# Side-chain changes in a minibinder against a redoxin domain-containing protein

The target was a redoxin domain-containing protein from Actinomycetes: MFSDAMRTSVERSLHGGHRHGTKGEQAMTQTISTAGYNYAHFGFEHRTMDHFGGVRIGEAAPDFTATRLDGTRVRLSDFRGTPIVLETGSVSCPMFVSHIEQMNALARRYPDVLFLVLYVREAHPGQHVRAHQNAAEKAAAARMVVVQEGEGRVILIDDLAGTAHRQYGAMPNTVHVIDSQGGVVFRAMWNDVSAVDAALQRVPAGQEVAAVQTRFRPAGLHTLVRVLRRAGWRAVWDFMIAFPRVAGAHLRPSHLRAFTEPPPELS

The starting design was a 75-residue minibinder: GLREEMEDVVLGYRELEEIFEERKAELRAEGGGEAEEELEQVRAMQDLVREAYALVMEAWEAQDPELFREVLREL

Here is the predicted structure of the unmutated complex.
Amino acid sequence: MFSDAMRTSVERSLHGGHRHGTKGEQAMTQTISTAGYNYAHFGFEHRTMDHFGGVRIGEAAPDFTATRLDGTRVRLSDFRGTPIVLETGSVSCPMFVSHIEQMNALARRYPDVLFLVLYVREAHPGQHVRAHQNAAEKAAAARMVVVQEGEGRVILIDDLAGTAHRQYGAMPNTVHVIDSQGGVVFRAMWNDVSAVDAALQRVPAGQEVAAVQTRFRPAGLHTLVRVLRRAGWRAVWDFMIAFPRVAGAHLRPSHLRAFTEPPPELS
Amino acid sequence: GLREEMEDVVLGYRELEEIFEERKAELRAEGGGEAEEELEQVRAMQDLVREAYALVMEAWEAQDPELFREVLREL
């Protein structure tokens, strides 16, 4: 009953076609400060594992404007009435890349749920995938995810300042489940496909979603190396230099407490 | 499981070795004092990575030598 007609309606809404954001909007976007958000080189100071901020379970999902790959603008609230799975990512994020195939499969199993990617700052910039200096560069990076990694979900590109990304916690690879009324019912600091699946099974029945537990599962070494190599030697080197401190931070009690909502399972 | 973890690490390490060799070749071709300084840093990092990899390989060989040899043979 919902499958084809709902998908067609959503597809038409997502492919709306008319252009908002004329020269005036471009000028406004160009004046928006990006200071302090994008970083040219990954370092230990850019780890965001100590605190998972942004919208909380039980709160209304913050609305935002984003740009689709075809250049059309959309608002998150345009999709009110449909449950949403919103994952943040970038082509230089090994965690994000490692989840793409499984998230594509999950989206196919839940045709009544809208699966969205919020494209954010580059997690591991290098000379071939650099920190975004303009909207065109960010859009080009987002297209690489589709072309090179087979991303099948709808990509919403955040602005250069990361306005939406900050509202959702500013972590490299988070996920939020938003119910049809626009409320956040589940979130994870690091995407966990099995946990999202478990949360989605509980939403239609009105069951408590907050009891779903998550597990941090780092990207495999082969995926990590492939993603960093694509970004360039600078990304590889920066990661190598930061790795001992980043690895140590994952094991500290403060990191474990950052996963208390719901509590994370460690691999 | 364990086979998949072994394969992942072996394949990732082989690609990482290629990346290090490629960078060293670039620096040798560039030449000069700054390139020589970076070349030494890259060599030192590569040595650390090789040492870590050897420890993992030794642990896996001790854990399941038949599987370990099979994985290496097939890759």
């Amino acid at each position: 009953m919902f499958s084809d007609a709902m998908r067609t309606s959503v597809e038409r809404s997502l492919h709306g076609g008319h252009r908002h954001g004329t020269k005036g909007e471009q000028a406004m976007t160009q004046t928006i400060s990006t200071a302090g958000y994008n970083y040219a080189h990954f370092g230990f100071e850019h780890r965001t594992m100590d605190h998972f901020g942004g919208v909380r379970i039980g709160e209304a999902a913050p609305d935002f404007t984003a740009t689709r790959l075809d250049g059309t603008r959309v608002r998150l609230s345009d999709f009110r009435g449909t449950p949403i799975v919103l994952e943040t990512g970038s082509v230089s994020c090994p965690m994000f890349v490692s989840h793409i195939e499984q998230m594509n499969a999950l989206a196919r199993r839940y045709p009544d749920v809208l699966f969205l990617v919020l494209y954010v700052r580059e997690a591991h910039p290098g000379q071939h995938v650099r920190a975004h200096q303009n909207a065109a560069e960010k859009a080009a990076a987002a297209r690489m995810v589709v072309v090179q990694e087979g991303e099948g979900r709808v990509i919403l590109i955040d602005d250069l300042a990361g306005t939406a990304h900050r509202q959702y916690g500013a972590m490299p690879n988070t996920v939020h489940v938003i119910d049809s009324q626009g409320g956040v019912v589940f979130r994870a600091m690091w995407n966990d496909v099995s946990a999202v699946d478990a949360a989605l099974q509980r939403v239609p029945a009105g069951q408590e979603v907050a009891a779903v537990q998550t597990r941090f599962r780092p990207a495999g070494l082969h995926t990590l190396v492939r993603v960093l190599r694509r970004a360039g030697w600078r990304a590889v080197w920066d990661f190598m230099i930061a790795f001992p401190r980043v690895a140590g931070a994952h094991l500290r009690p403060s990191h474990l407490r950052a996963f208390t909502e719901p509590p994370p399972e460690l691999s | 499981g364990l086979r998949e973890e072994m394969e992942d690490v072996v394949l990732g390490y082989r690609e990482l070795e290629e990346i290090f060799e490629e960078r060293k070749a670039e620096l040798r071709a560039e030449g000069g004092g700054e390139a020589e300084e970076e070349l030494e840093q890259v060599r030192a990092m590569q040595d650390l990575v090789r040492e870590a990899y050897a420890l993992v390989m030794e642990a896996w060989e001790a854990q399941d030598p038949e599987l370990f040899r099979e994985v290496l043979r097939e890759l």

The site was a mostly helical stretch of the target, from G220 to I241. It presented the hydrophobic side chains of L221, V225, W233, V236, W237 and M240 alongside H222 and two arginines, R226 and R229. Throughout, residues numbered above 200 belong to the target and the others to the binder. All structures and outcomes came from computer prediction, with nothing measured in the laboratory.

The binder's first helix ran along this site. D8 hydrogen-bonded to the backbone of target L221 and H222, while E15, E18 and E22 formed salt bridges with target R229. L11, L16, I19, F20 and R23 supplied packing from target H222 through to M240. From the second helix, Q41, V42 and M45 met the patch around the target's two tryptophans. Each mutant was made from, and compared with, the best design so far, called the template.

Mutant 1. L11I+E18M+E38Q was predicted to be strongly deleterious. Isoleucine at position 11 still lay against target H222, but M18 only grazed target R229, where glutamate had formed a salt bridge, and Q38 gave up a faint contact with target W233. Elsewhere, E15 lost its hold on R229 and L16 parted from target V225. Disruption of the acidic cluster around R229 was a plausible cause, although the three changes were not separated.

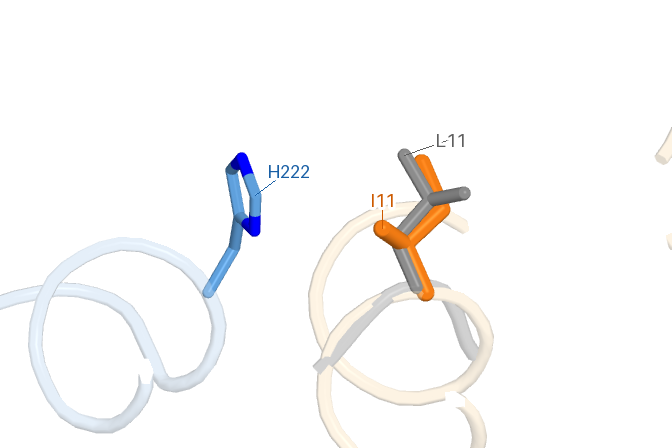
L11I beside target H222, with the old side chain in gray, the new one in orange and the target in blue. These views use one predicted model apiece and draw its polar contacts as dashes; the text goes by what most predictions agree on, which may be fewer bonds.

Mutant 2. G12K+E22A+Q41E was far less likely to bind, by the model. In the template, G12 sat just within reach of target L221, H222 and V225, E22 paired with R229, and Q41 rested on W237. The mutant could not be placed reliably, so its contacts were unknown. A lysine may have crowded the space left by glycine, and alanine could not have kept the salt bridge.

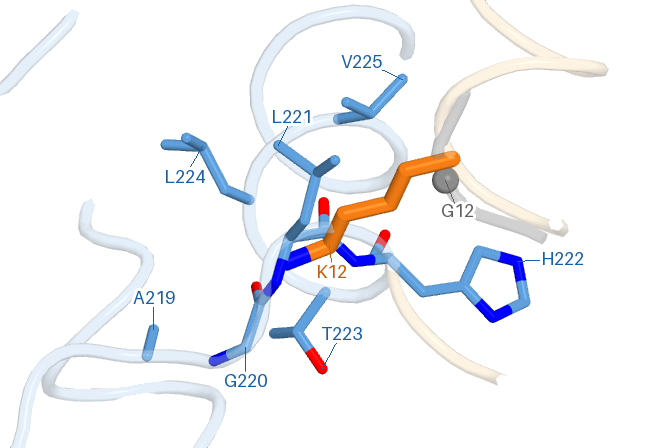
G12K, overlaid on the template's pose, near target residues A219 to V225.

Mutant 3. The single change R23E was predicted to be highly deleterious. R23 had lain against target W233, and with glutamate there no dependable binding arrangement emerged. Arginine can stack its flat, positive end on an aromatic ring, whereas glutamate is shorter and negative, and probably suited the tryptophan poorly.

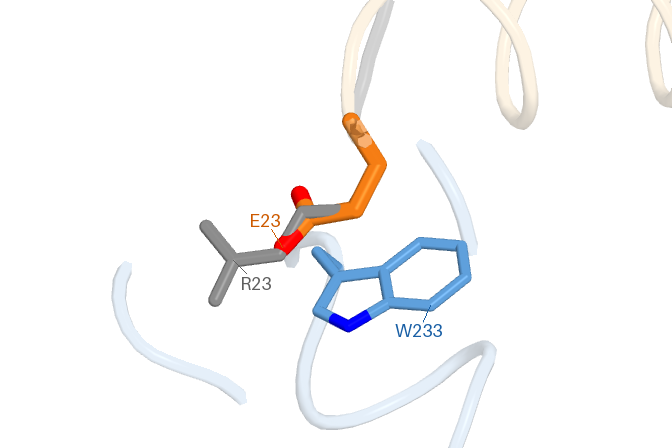
R23E and target W233, with the mutant superposed on the template's pose.

Mutant 4. With L16M+I19D+Q41Y, the model found binding much less likely. L16 had touched target V225 and M240, I19 had nestled among R229, W233 and V236, and Q41 had met W237. The mutant's position on the target was uncertain. Aspartate at 19 was the chief suspect, because burying a charge in largely nonpolar surroundings is costly, but the other changes could have contributed.

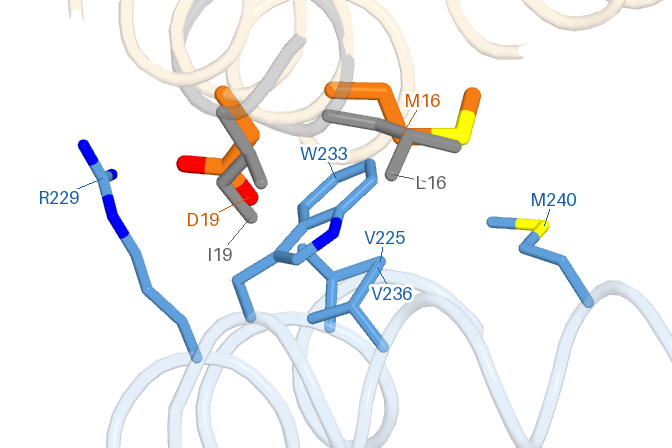
L16M and I19D, overlaid on the template's pose, with target V225, R229, W233, V236 and M240.

Mutant 5. E5R was predicted to be severely deleterious. E5 had made no consistent contact with the target, yet the mutant lacked a well-defined binding mode. The contacts did not explain this result, though reversing a charge might have reduced attraction to a site bearing arginines.

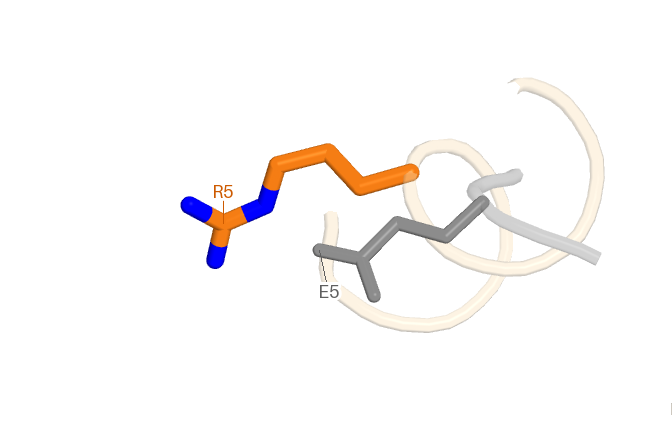
E5R, with no target residue close enough to be drawn.

Mutant 6. E38D made the design far less likely to bind, by the model. E38, on the second helix, had only brushed target W233, and the aspartate version yielded no trustworthy complex. The change kept the charge and removed just one methylene group, so this marginal contact offered little explanation for so large an effect.

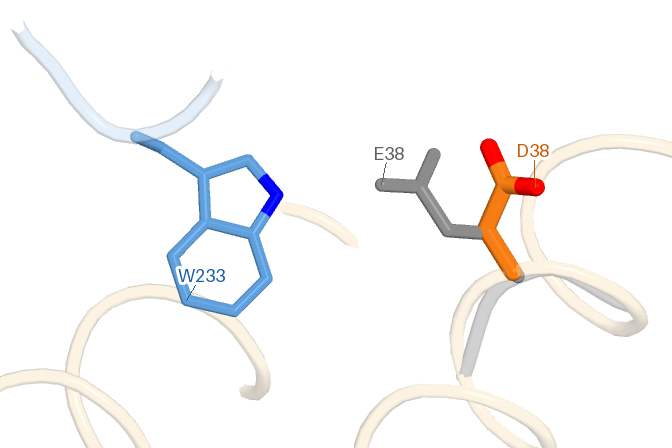
E38D near target W233, with the mutant laid onto the template's pose.

Mutant 7. I19V was predicted to be beneficial, and this mutant replaced the starting design as the template. Valine touched target R229, W233 and V236, just as isoleucine had. Both side chains are branched and hydrophobic, which suits a position against a tryptophan, a valine and the nonpolar stem of an arginine. The smaller one may have fitted more easily in this design, but the unchanged partners left the reason open.

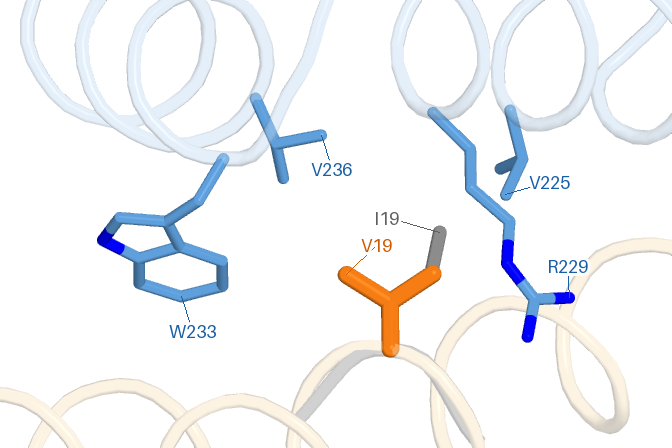
I19V among target V225, R229, W233 and V236, with the earlier binder superposed on the mutant's pose.

Mutant 8. D8S+E22I+Q41E was predicted to be strongly deleterious, and no reliable placement was obtained. The changes struck three parts of the interface: the hydrogen bonds from D8 to the backbone of target L221 and H222, the salt bridge from E22 to R229, and the contact of Q41 with W237. Serine is probably a poor substitute for a carboxylate in accepting backbone hydrogen bonds. However, this mutant shared both Q41E and the loss of E22 with mutant 2, so the blame could not be assigned.

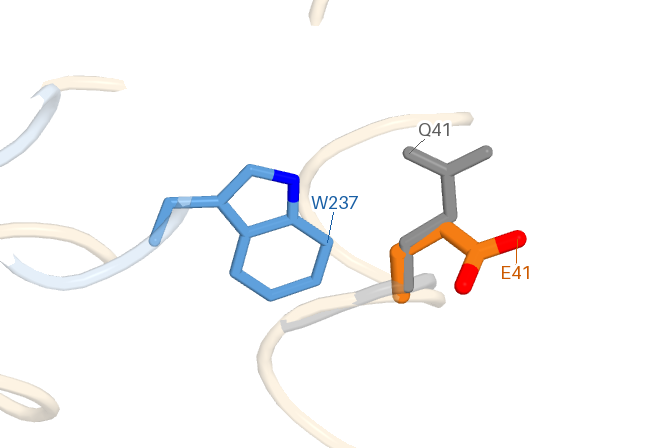
Q41E beside target W237, overlaid on the template's pose.

Mutant 9. E15L+A44R+L55F was more likely to bind, by the model, and all three changes were carried forward. Position 15 gave up a hydrogen bond to target H222 and a salt bridge with R229, while the new leucine lay against H222, V225, R226 and R229. A histidine ring, a valine and two arginine stems can form a fairly nonpolar cradle, even though the arginine tips are charged. Positions 44 and 55 made no sustained target contact before or after, making L15 the likeliest contributor, although it was not tested alone.

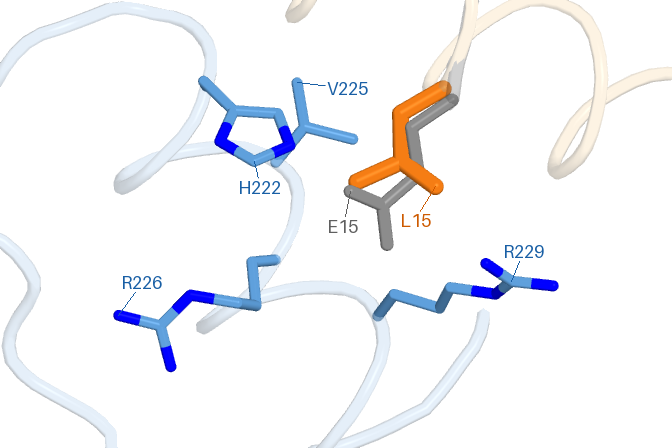
E15L with target H222, V225, R226 and R229.

Mutant 10. Q41K was predicted to be beneficial and joined the template. Glutamine had rested against target W237, whereas lysine made only glancing contact, so closer packing did not account for the gain. Lysine might have helped through its charge or its good helix-forming tendency, but the contacts established neither.

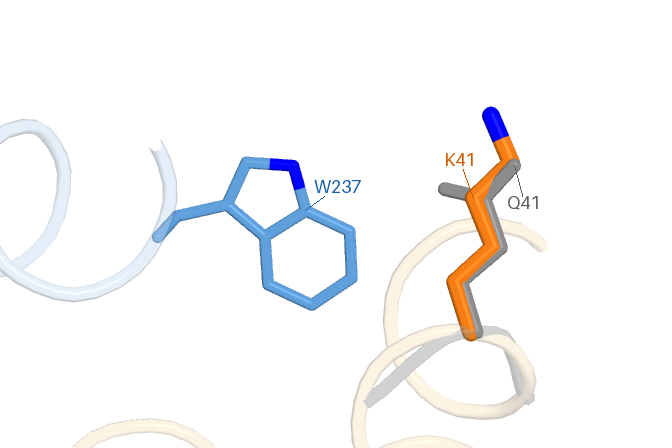
Q41K next to target W237.

Mutant 11. The reversion V19I was predicted to be neutral, and the template kept valine. Isoleucine again met target R229, W233 and V236, although L15 lost its contact with target H222. The advantage of valine in mutant 7 therefore seemed to depend on the surrounding sequence, since here either side chain served.

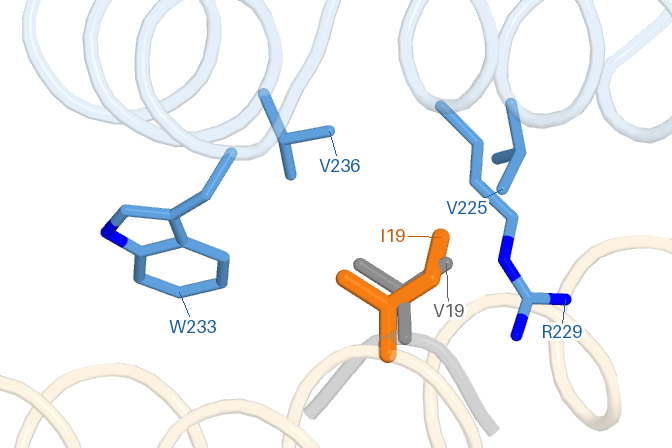
V19I with target V225, R229, W233 and V236.

Mutant 12. E22D left the design about as likely to bind, by the model, and was not retained. The shorter aspartate preserved the salt bridge with target R229. This suggested that charge mattered more than reach at position 22, perhaps because a flexible arginine can adjust to either acid.

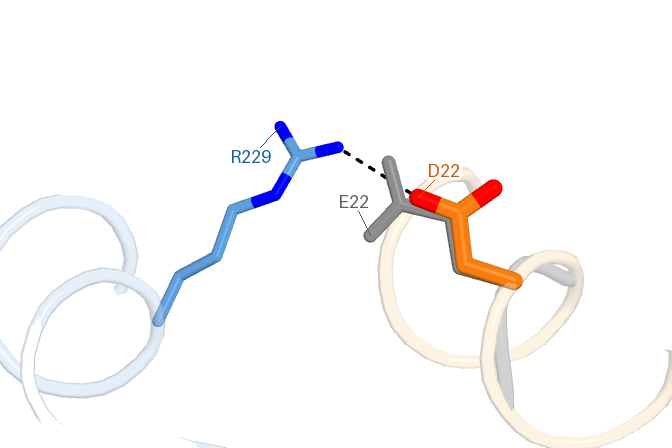
E22D and target R229, with the template laid onto the mutant's pose.

Mutant 13. L15E+W60F+E61L was predicted to be deleterious. Glutamate at 15 regained its hydrogen bond to target H222 and its salt bridge with R229, while positions 60 and 61 had no lasting target contact in either form. Together with mutant 9, this suggested that leucine suited position 15 better, possibly because a carboxylate must shed water to enter that spot. The accompanying changes could also have disturbed the binder's own fold.

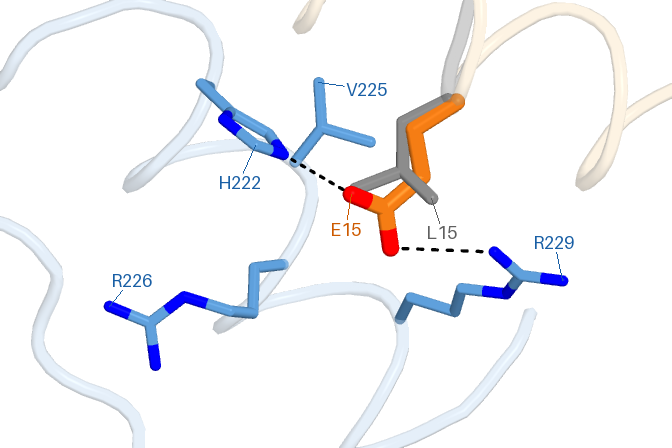
L15E with target H222, V225, R226 and R229.

Mutant 14. V56A was neutral in the prediction, leaving the template unchanged. Neither valine nor alanine engaged the target consistently from this position on the second helix, so trimming the side chain removed no established interaction with it.

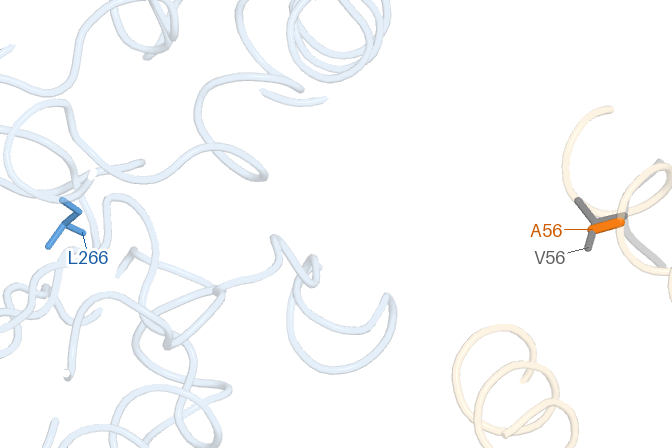
V56A and target L266.

Mutant 15. E22K was much less likely to bind, by the model. The template's salt bridge with target R229 was no longer possible, and the mutant had no convincing docked position. Lysine presumably repelled the arginine. Set beside the tolerated E22D and the poor showing of mutants containing E22A or E22I, this single change argued for a negative charge at 22.

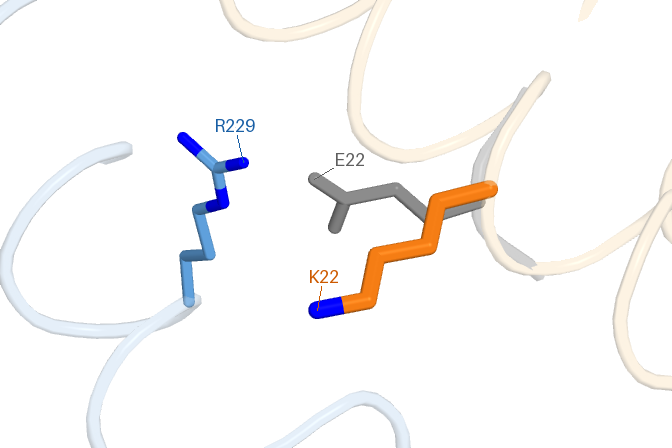
E22K near target R229, superposed on the template's pose.

Mutant 16. E5I+R23N+Q63A was predicted to be highly deleterious, and the complex was too uncertain for contacts to be read. Of the three original residues, only R23 had a steady partner, target W233, which the short asparagine would be expected to cover poorly. Single changes at both 5 and 23 had already fared badly, however, so R23N could not be singled out.

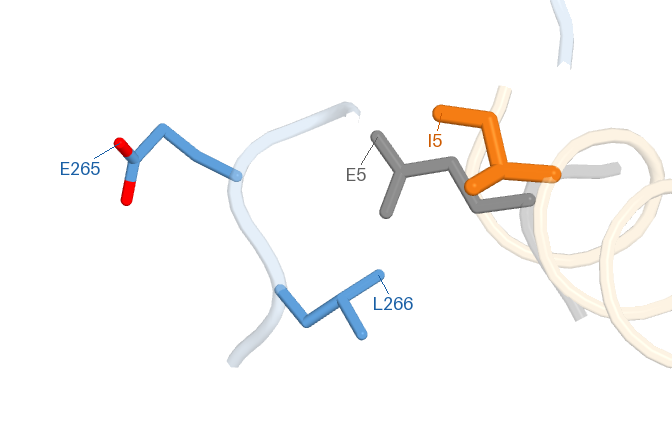
E5I with target E265 and L266, overlaid on the template's pose.

The best design overall was mutant 10, which differed from the start by E15L+I19V+Q41K+A44R+L55F. By the model, it was far more likely to bind than the starting design, and its interface was predicted with confidence.

Its sequence was: GLREEMEDVVLGYRLLEEVFEERKAELRAEGGGEAEEELEKVRRMQDLVREAYAFVMEAWEAQDPELFREVLREL

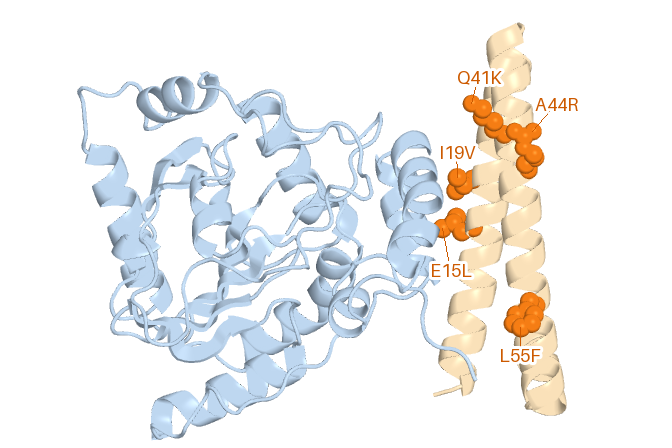
The whole final complex, with the target in pale blue, the binder in pale orange and the side chains that differ from the start as orange spheres.

Against this target, the predictions favored a helix that combined acidic anchors with nonpolar packing. D8 held the backbone of target L221 and H222, and E18 and E22 paired with target R229, with either acid acceptable at 22. Positions 8 and 18 were changed only in combinations, so their roles were less certain. The favored designs had leucine at 15, against target H222, V225 and the arginines, and valine or isoleucine at 19. L11, L16, F20, V42 and M45 completed the hydrophobic face, though none was tested alone. Near the target's tryptophans, the predictions favored positive side chains, R23 on W233 and K41 beside W237.

The predictions disfavored reversing the charge at 5, 22 or 23 and shortening E38. Combinations that put aspartate at 19, lysine at 12 or glutamate at 41 also fared badly. The results at 5 and 38 showed that a residue with little or no modelled target contact could not be assumed safe to change.